# Mutations at a Helical Face of Ribosomal Protein L29: A Minibinder Case Study

The target is MTKQTSIAELRRMQIKDLLGEIRAQEHTVSKLRLGVKLRKEKDTAKYRGEKRQLARMCTVLAEKQTEELPAQKPGSTVSVSQKSAAKHAHSPSKKS

The binder starts as SNPLSMPEVYDRAARYTRRVLREAPGASPDAIVREVRRFTLRLARRNGFEDAAFIANNVADVVRRVLQ

Co-folded model of the target and the binder:
């Protein structure tokens, strides 16, 4: 029921605005967790949904912060491919 | 050397609430809410949260609903 900000919208936010949204989401998640702990179980699906949104927002923030610096060759890509593919580059087909 | 994070402050507030309920089963809901709010406010302030009052009010709101 809660209207969640889409990934496209999150990616369009400036970092300053996204940080504010993340802070608000942290409060939402923490409040729901407290309710779950004190009532034992109701609303666990809602809590998990908001926690996933927080994780998504943090992921977008990390992407934005990385985009401000030139990409490096460290294995910061997918973890499974990172073990095998990270050796050759973050963007193996791009030469720029 | 580790200030508490926001989730940790809420966790401490939850544990404190359960302790108060266990140790003072006859306390009025208002007394319990007030005490837990006070504890949470002091804890959040100690840990540097500029929004400590907001955190404490959130905790109080949840506790009040649980006790209704």
């Amino acid at each position: 029921m809660t209207k969640q900000t889409s990934i496209a919208e999150l990616r369009r936010m400036q970092i300053k605005d996204l940080l504010g949204e993340i802070r608000a989401q942290e409060h939402t998640v923490s409040k729901l967790r407290l309710g779950v702990k004190l009532r034992k179980e109701k609303d666990t699906a809602k809590y998990r949904g908001e926690k996933r949104q927080l994780a998504r927002m943090c992921t977008v923030l990390a992407e934005k912060q990385t985009e401000e610096l030139p990409a490096q060759k460290p294995g910061s890509t997918v973890s499974v491919s990172q073990k095998s593919a990270a050796k050759h580059a973050h963007s193996p087909s791009k030469k720029s | 050397s580790n200030p508490l994070s926001m989730p940790e402050v809420y966790d401490r507030a939850a544990r404190y609430t359960r302790r108060v309920l266990r140790e003072a089963p006859g306390a009025s809901p208002d007394a319990i809410v007030r005490e837990v709010r006070r504890f949470t406010l002091r804890l959040a302030r100690r840990n540097g949260f500029e929004d400590a009052a907001f955190i404490a009010n959130n905790v109080a709101d949840v506790v009040r609903r649980v006790l209704q």

The target is 50S ribosomal protein L29 from Candidatus Peregrinibacteria, a component of the large ribosomal subunit; the sequence shown may be one domain of it. The binder is a minibinder of 68 residues. Both the structures and the binding outcomes described here are computed, not measured.

The site is mostly one helical face of the target. It is rich in positive charge, from R23, K31, R33 and K37, with K40 in a nearby loop. Among these lie the acidic E26, the polar H27 and S30, and two greasy residues, L34 and L38. The binder meets this face with its helix 1 and helix 3, and with a loop that carries D51. In the starting model, binder D11 forms salt bridges with target R33 and K37, and binder D51 forms one with target R23.

Each trial below mutates the working design, which is the best design so far.

Trial 1. The mutations are F49E and N58S. In the binder's loop, F49 only grazes target R23; on helix 3, N58 rests against target K31. The pair is predicted to diminish binding, and the working design stays as it was. The binder also settles in a different pose, where E49 forms a salt bridge with target K51 and S58 has only slight contact with target T59. The new acid does find a basic partner, but away from the original site, so the result says little about either position there.

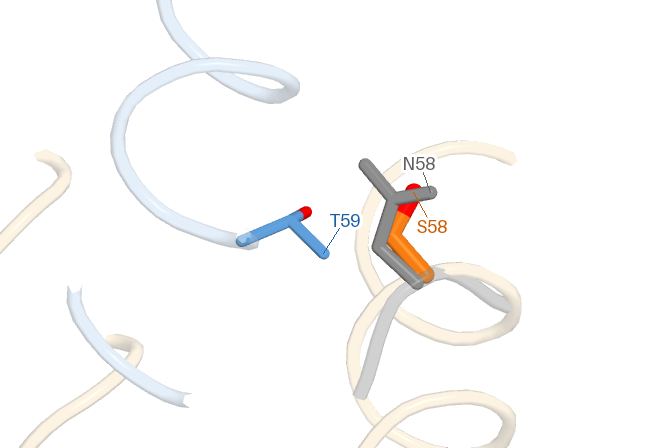
Binder mutation N58S with target T59, the old binder laid onto the new pose; old side chain gray, new one orange, target residues blue. Dashes in these pictures mark polar contacts in a single prediction; some don't hold up in repeat predictions, and the text doesn't count them.

Trial 2. F54H and N58Y both fall on helix 3. F54 lies against target H27, and N58 against target K31. The calculation strongly disfavors the double mutant, which is set aside. The model no longer places the binder with confidence, so there are no new contacts to read. One plausible factor is that histidine is more polar than phenylalanine and covers H27 less well, but the two changes are not separated.

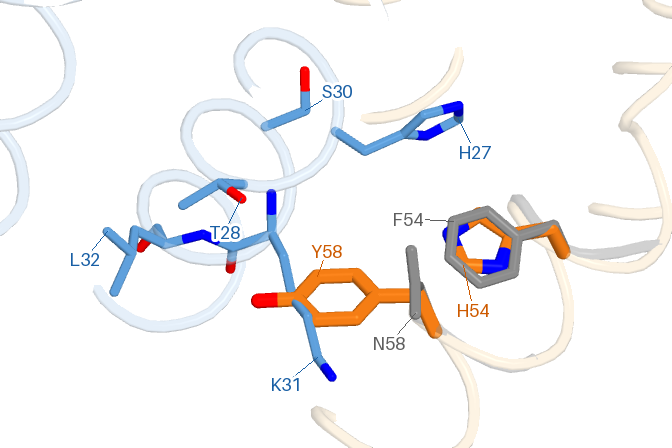
Binder mutations F54H and N58Y near target H27 and K31, laid onto the earlier pose.

Trial 3. V59Q and V62A alter two neighboring contacts on helix 3: V59 sits on target L34, and V62 covers both K31 and L34. The predicted effect is negative and large, and the mutations are not kept. Again no reliable pose emerges. Both mutations reduce greasy surface facing L34, one by adding polarity and the other by shrinking the side chain, which probably weakens the predicted fit.

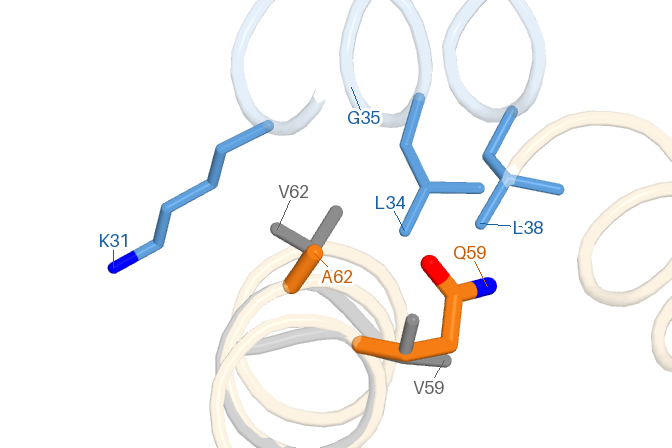
Binder mutations V59Q and V62A near target K31, L34 and L38, laid onto the earlier pose.

Trial 4. Y10F removes a hydroxyl on helix 1, and V62F enlarges a side chain on helix 3. Y10 touches target S30 and L34, while V62 touches K31 and L34. This pair is predicted to bind far more weakly, so the working design is unchanged. The binding pose is lost from the model. Phenylalanine is much bulkier than valine and may crowd position 62, though the lost hydroxyl could matter as well.

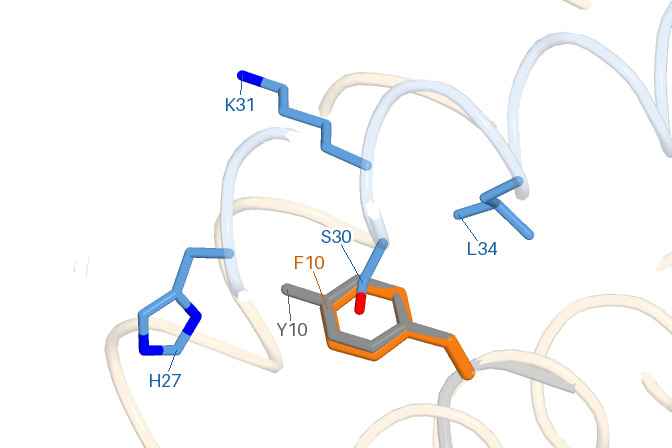
Binder mutation Y10F near target H27, S30 and L34, laid onto the earlier pose.

Trial 5. D11Y is made alone. On helix 1, D11 holds salt bridges with target R33 and K37. The calculation shows a large predicted loss, and the aspartate remains. With tyrosine there, the model gives no dependable placement. The likely reason is charge: tyrosine is neutral and cannot replace an acid between two basic residues.

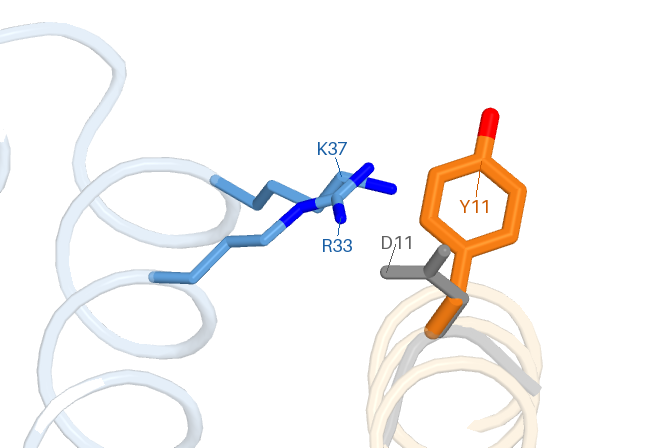
Binder mutation D11Y near target R33 and K37, laid onto the earlier pose.

Trial 6. D11M removes the same acid, this time together with N58D, which puts a new one on helix 3 where N58 meets target K31. Predicted binding is about level with the working design, which is retained. The pose, however, is different: M11 now lies against target L61 and Q65, and D58 contacts T59 with a hydrogen bond. The near-tie therefore describes another way of docking, and does not show that the original site tolerates losing D11.

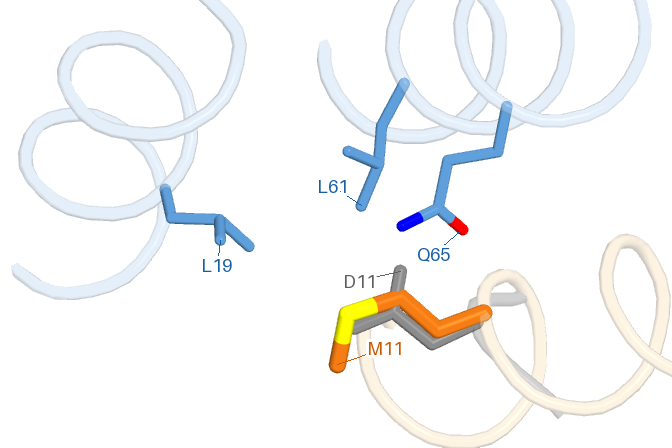
Binder mutation D11M with target L61 and Q65, the old binder laid onto the new pose.

Trial 7. Y10Q and D11N sit side by side on helix 1. Y10 covers target S30 and L34, and D11 pairs with R33 and K37. Together they are predicted to bind much more weakly, and neither is carried forward. The model offers no trustworthy pose. Asparagine resembles aspartate in size but lacks its charge, so lost salt bridges are a reasonable suspect, alongside the loss of the aromatic ring at 10.

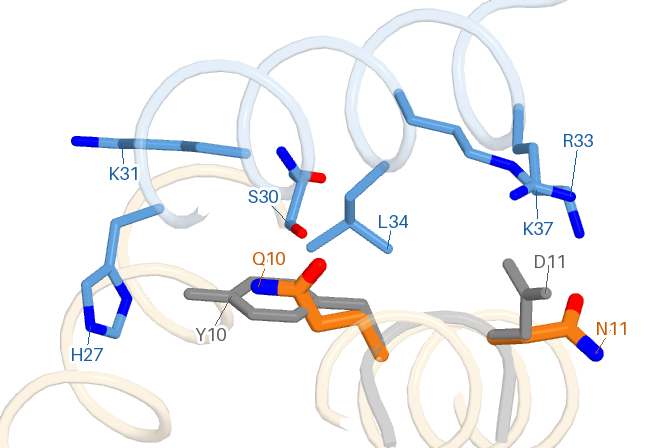
Binder mutations Y10Q and D11N near target S30, R33, L34 and K37, laid onto the earlier pose.

Trial 8. E35R lies on helix 2, where E35 has no lasting contact with the target. R65E lies on helix 3, where R65 sits near the like-charged target K31 and its backbone hydrogen-bonds to target R39. The pair is favored by the calculation and becomes the working design. E65 has only light contact with R39, and R35 still has none. Replacing a positive charge with a negative one beside a basic surface probably helps, but the trial does not isolate R65E.

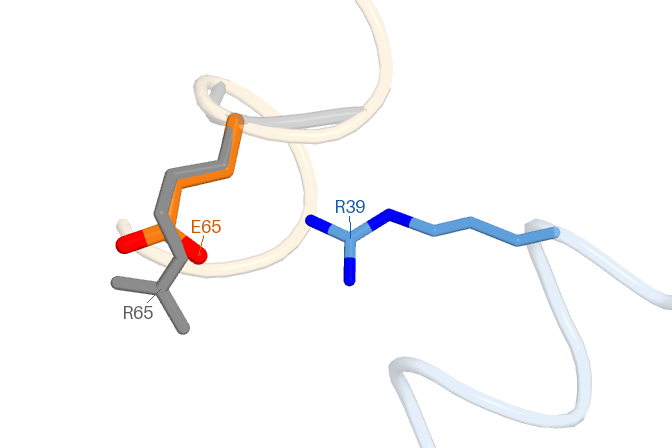
Binder mutation R65E with target R39, the old binder laid onto the new pose.

Trial 9. V66D changes a helix 3 valine that rests on target L38 and R39. The mutation is predicted to diminish binding, and V66 stays. D66 makes only marginal contact with L38 and K40. Although basic residues are close by, a charged side chain is a poor partner for the greasy L38, which probably outweighs any benefit from its charge.

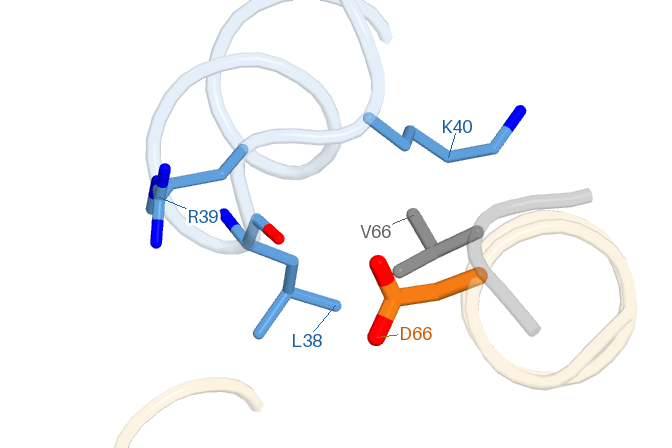
Binder mutation V66D near target L38, R39 and K40.

Trial 10. V62Q tests a polar side chain on helix 3, where V62 covers target K31 and L34. The calculation finds essentially no difference, and the valine is kept. Q62 still lies over K31 and L34 and also reaches G35, while binder Y10 gains contact with K31. Glutamine's longer chain probably preserves enough coverage to offset its polarity.

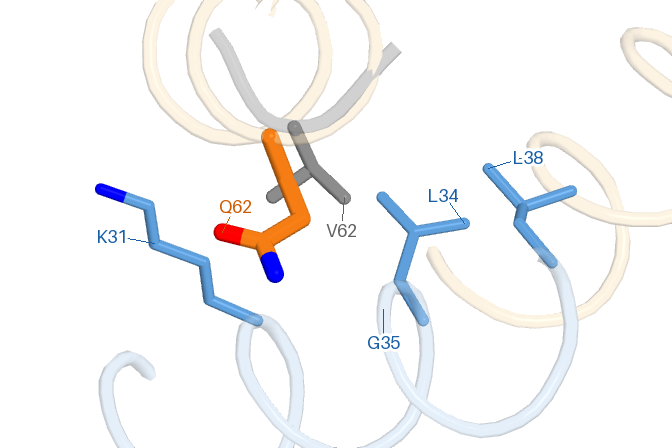
Binder mutation V62Q near target K31, L34 and G35.

Trial 11. M6H and P7Y are near the start of helix 1. M6 covers target R23, E26 and H27; P7 just reaches S30. The predicted effect is negative, and the working design stands. H6 hydrogen-bonds to S30 and to the backbone of E26, and still touches E26 and H27, but not R23. Y7 has faint contact with S30 and L54. The added polar contacts apparently do not repay the loss of methionine's greasy, flexible cover.

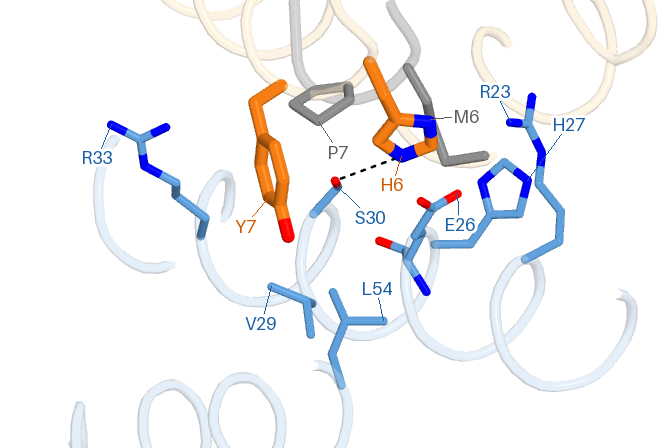
Binder mutations M6H and P7Y near target R23, E26, H27 and S30.

Trial 12. D51E lengthens an acid in the binder's loop. D51 has a salt bridge with target R23 and a hydrogen bond to target H27. This single mutation is predicted to boost binding, and the working design now carries E51. Both polar contacts persist, and the side chain now also lies against H27. The extra length of glutamate likely provides that added contact without giving up the charge.

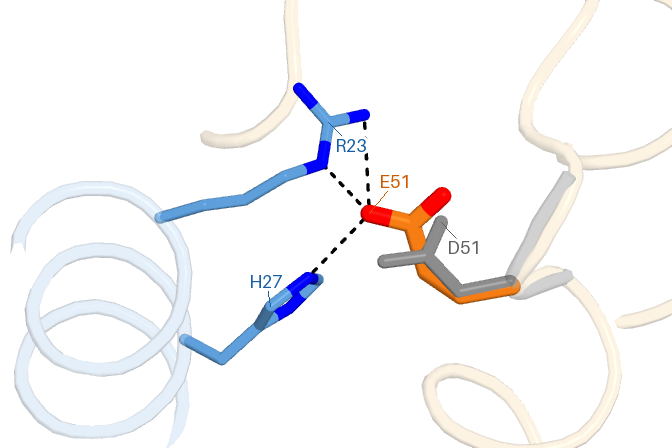
Binder mutation D51E near target R23 and H27.

Trial 13. F49I and E51N change two residues in the same loop. F49 skims target R23; E51 pairs with R23 and both hydrogen-bonds to and covers H27. The double mutant is predicted to bind more weakly and is dropped. N51 keeps only the hydrogen bond to H27, and I49 has no lasting contact. Elsewhere, binder M6 loses R23 and binder D61 loses its salt bridge with K31. Neutral asparagine cannot form the salt bridge to R23, a probable part of the loss.

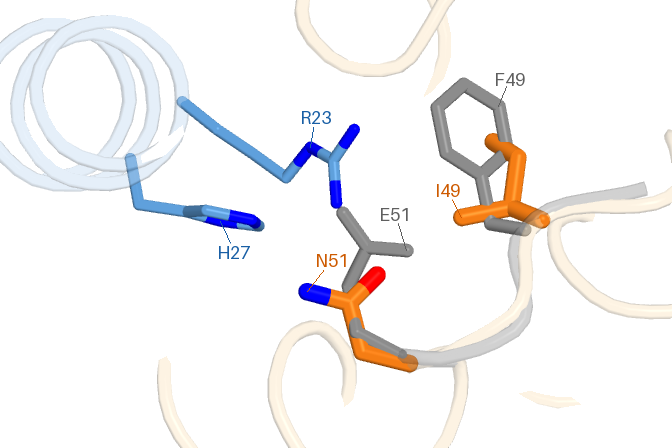
Binder mutations F49I and E51N near target R23 and H27.

Trial 14. D11Y returns, now in a working design that has R35, E51 and E65. D11 still pairs with target R33 and K37. As before, there is a large predicted loss, and D11 remains. The model again finds no convincing pose. The changes made since the first test do not compensate, which fits a need for negative charge here.

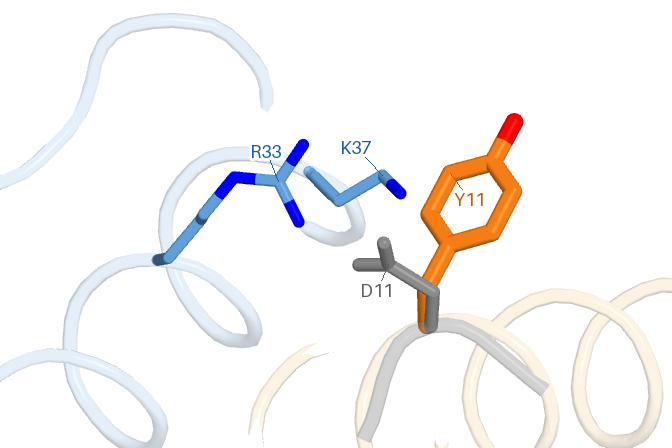
Binder mutation D11Y near target R33 and K37, laid onto the earlier pose.

Trial 15. E51Q neutralizes the loop acid that pairs with target R23 and contacts H27; V66I enlarges the valine that rests on L38 and R39. The calculation heavily disfavors the combination, and both original residues stay. Q51 retains just the hydrogen bond to H27, I66 still covers L38 but not R39, and binder M6 loses R23. Loss of charge at 51 is a likely contributor, though V66I may also play a part.

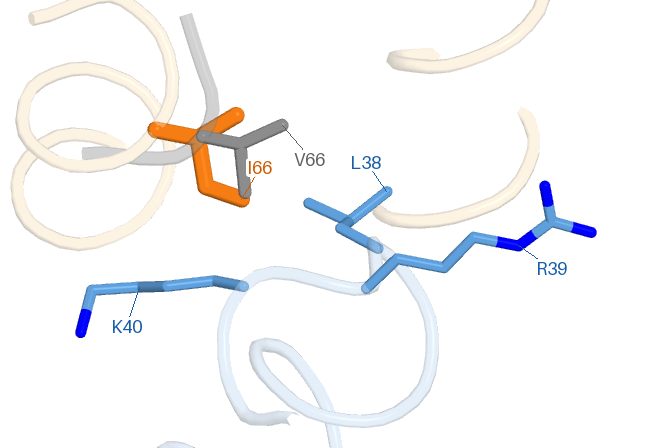
Binder mutation V66I near target L38, R39 and K40.

Trial 16. M6V shortens the helix 1 side chain that covers target R23, E26 and H27. V36I adds bulk on helix 2, away from any lasting target contact. The predicted result is a virtual tie, so the working design is not replaced. V6 touches the same three residues as M6, and binder Y10 gains contact with K31. Valine is smaller but still greasy, which may be why it serves here.

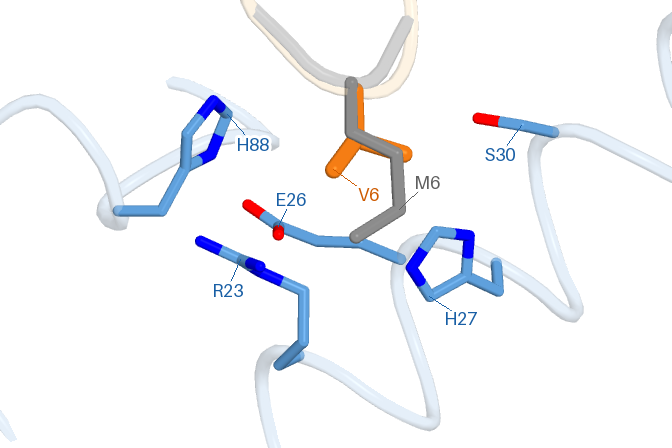
Binder mutation M6V near target R23, E26 and H27, the old binder laid onto the new pose.

Trial 17. V36I is paired with F49I. V36 makes no lasting contact with the target, and F49 only brushes R23. The calculation gives a predicted gain, and both mutations enter the working design. Yet the listed contacts are unchanged: I36 has none, and I49 brushes R23 just as lightly. The contacts do not explain the improvement, nor can it be assigned to either mutation.

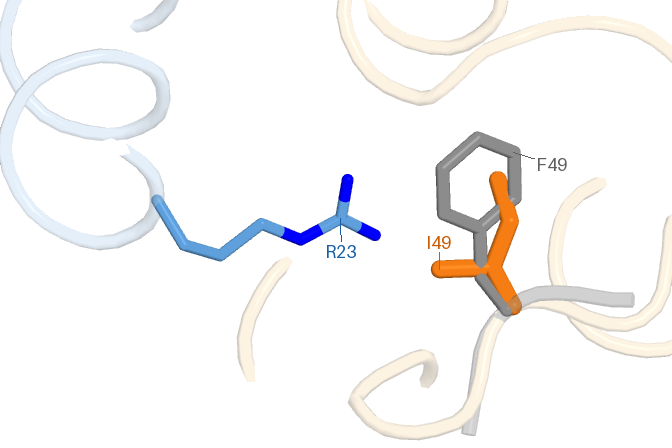
Binder mutation F49I near target R23.

Trial 18. Y10P replaces a helix 1 tyrosine that now hydrogen-bonds to target H27 and touches S30. E51N removes the acid that pairs with R23 and contacts H27. Predicted binding falls sharply, and the working design is unchanged. No believable pose remains. Proline tends to disrupt helices, and asparagine lacks the needed charge, so either mutation could be responsible.

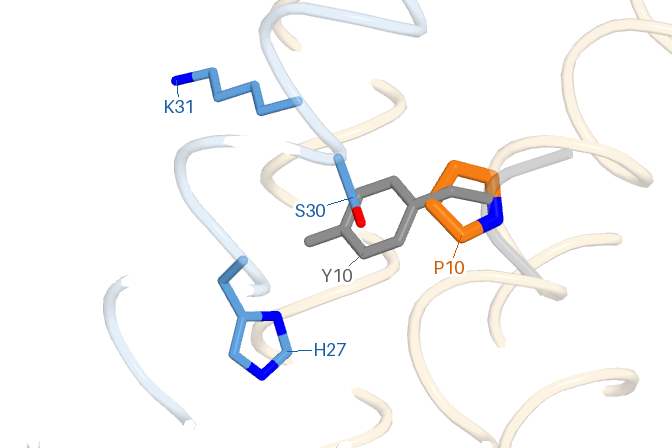
Binder mutation Y10P near target H27, S30 and K31, laid onto the earlier pose.

Trial 19. Y10M swaps the same tyrosine for a flexible, greasy side chain, and V63L enlarges a helix 3 residue that just meets target L38. This pair, too, is predicted to bind far more weakly and is rejected. M10 covers S30 and L34 but loses the hydrogen bond to H27, binder M6 loses R23, and L63 meets L38 as slightly as before. Methionine cannot supply tyrosine's hydroxyl, which may account for part of the loss.

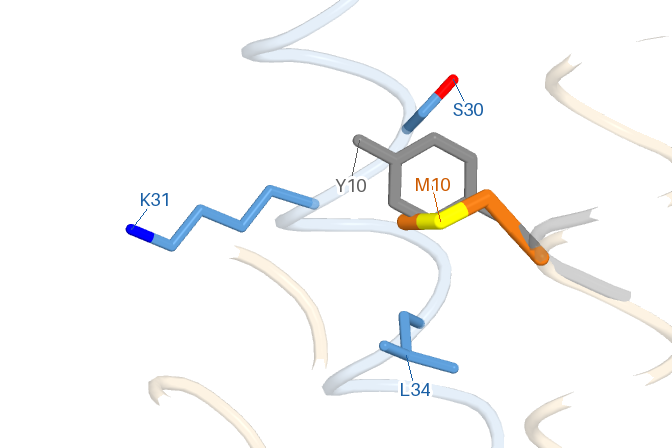
Binder mutation Y10M near target S30, K31 and L34, the old binder laid onto the new pose.

The best design overall is the one from Trial 17, with E35R, V36I, F49I, D51E and R65E. It is predicted to bind far more tightly than the starting design, and its modelled interface is confident. In it, E65 forms a salt bridge with target K40.

The final design is SNPLSMPEVYDRAARYTRRVLREAPGASPDAIVRRIRRFTLRLARRNGIEEAAFIANNVADVVREVLQ

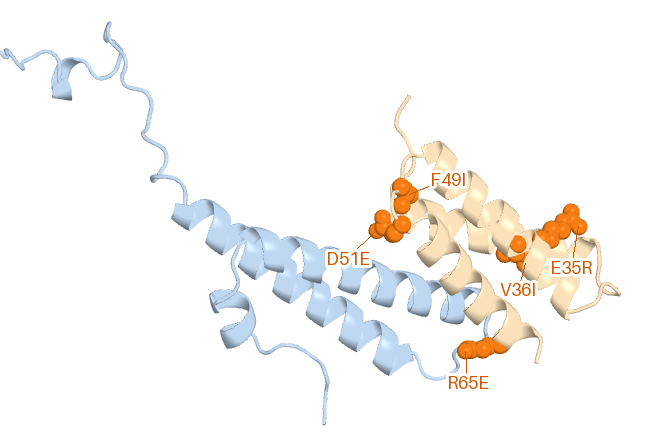
The whole final complex, target pale blue and binder pale orange, with the side chains that differ from the start as orange spheres.

What does this target want from a binder? Above all, the predictions favor negative charge facing its basic residues. At position 11, aspartate serves R33 and K37; tyrosine fails there twice on its own, and the near-tie with methionine comes from a different pose. At position 51, glutamate is favored over aspartate, and each trial with a neutral replacement loses ground, though always beside another mutation. An acid at 65 also looks favorable, with the doubt that it arrived together with E35R.

Between the charges, the site calls for greasy cover. Position 6 accepts methionine or valine over R23, E26 and H27, while histidine looks less suitable. Position 66 favors valine over aspartate against L38. Position 62 tolerates glutamine as well as valine, so length and coverage seem to matter more there than strict greasiness. F54 and V59 probably matter too, but they were changed only in pairs.

Tyrosine at 10 is the prudent choice: phenylalanine, glutamine, proline and methionine all appear in strongly disfavored pairs, though none was tested alone. What to avoid, then, is neutralizing the acids at 11 and 51, placing a charge against L38, and putting proline within helix 1. Finally, the gain from V36I with F49I is a reminder that a useful mutation may leave the visible contacts unchanged.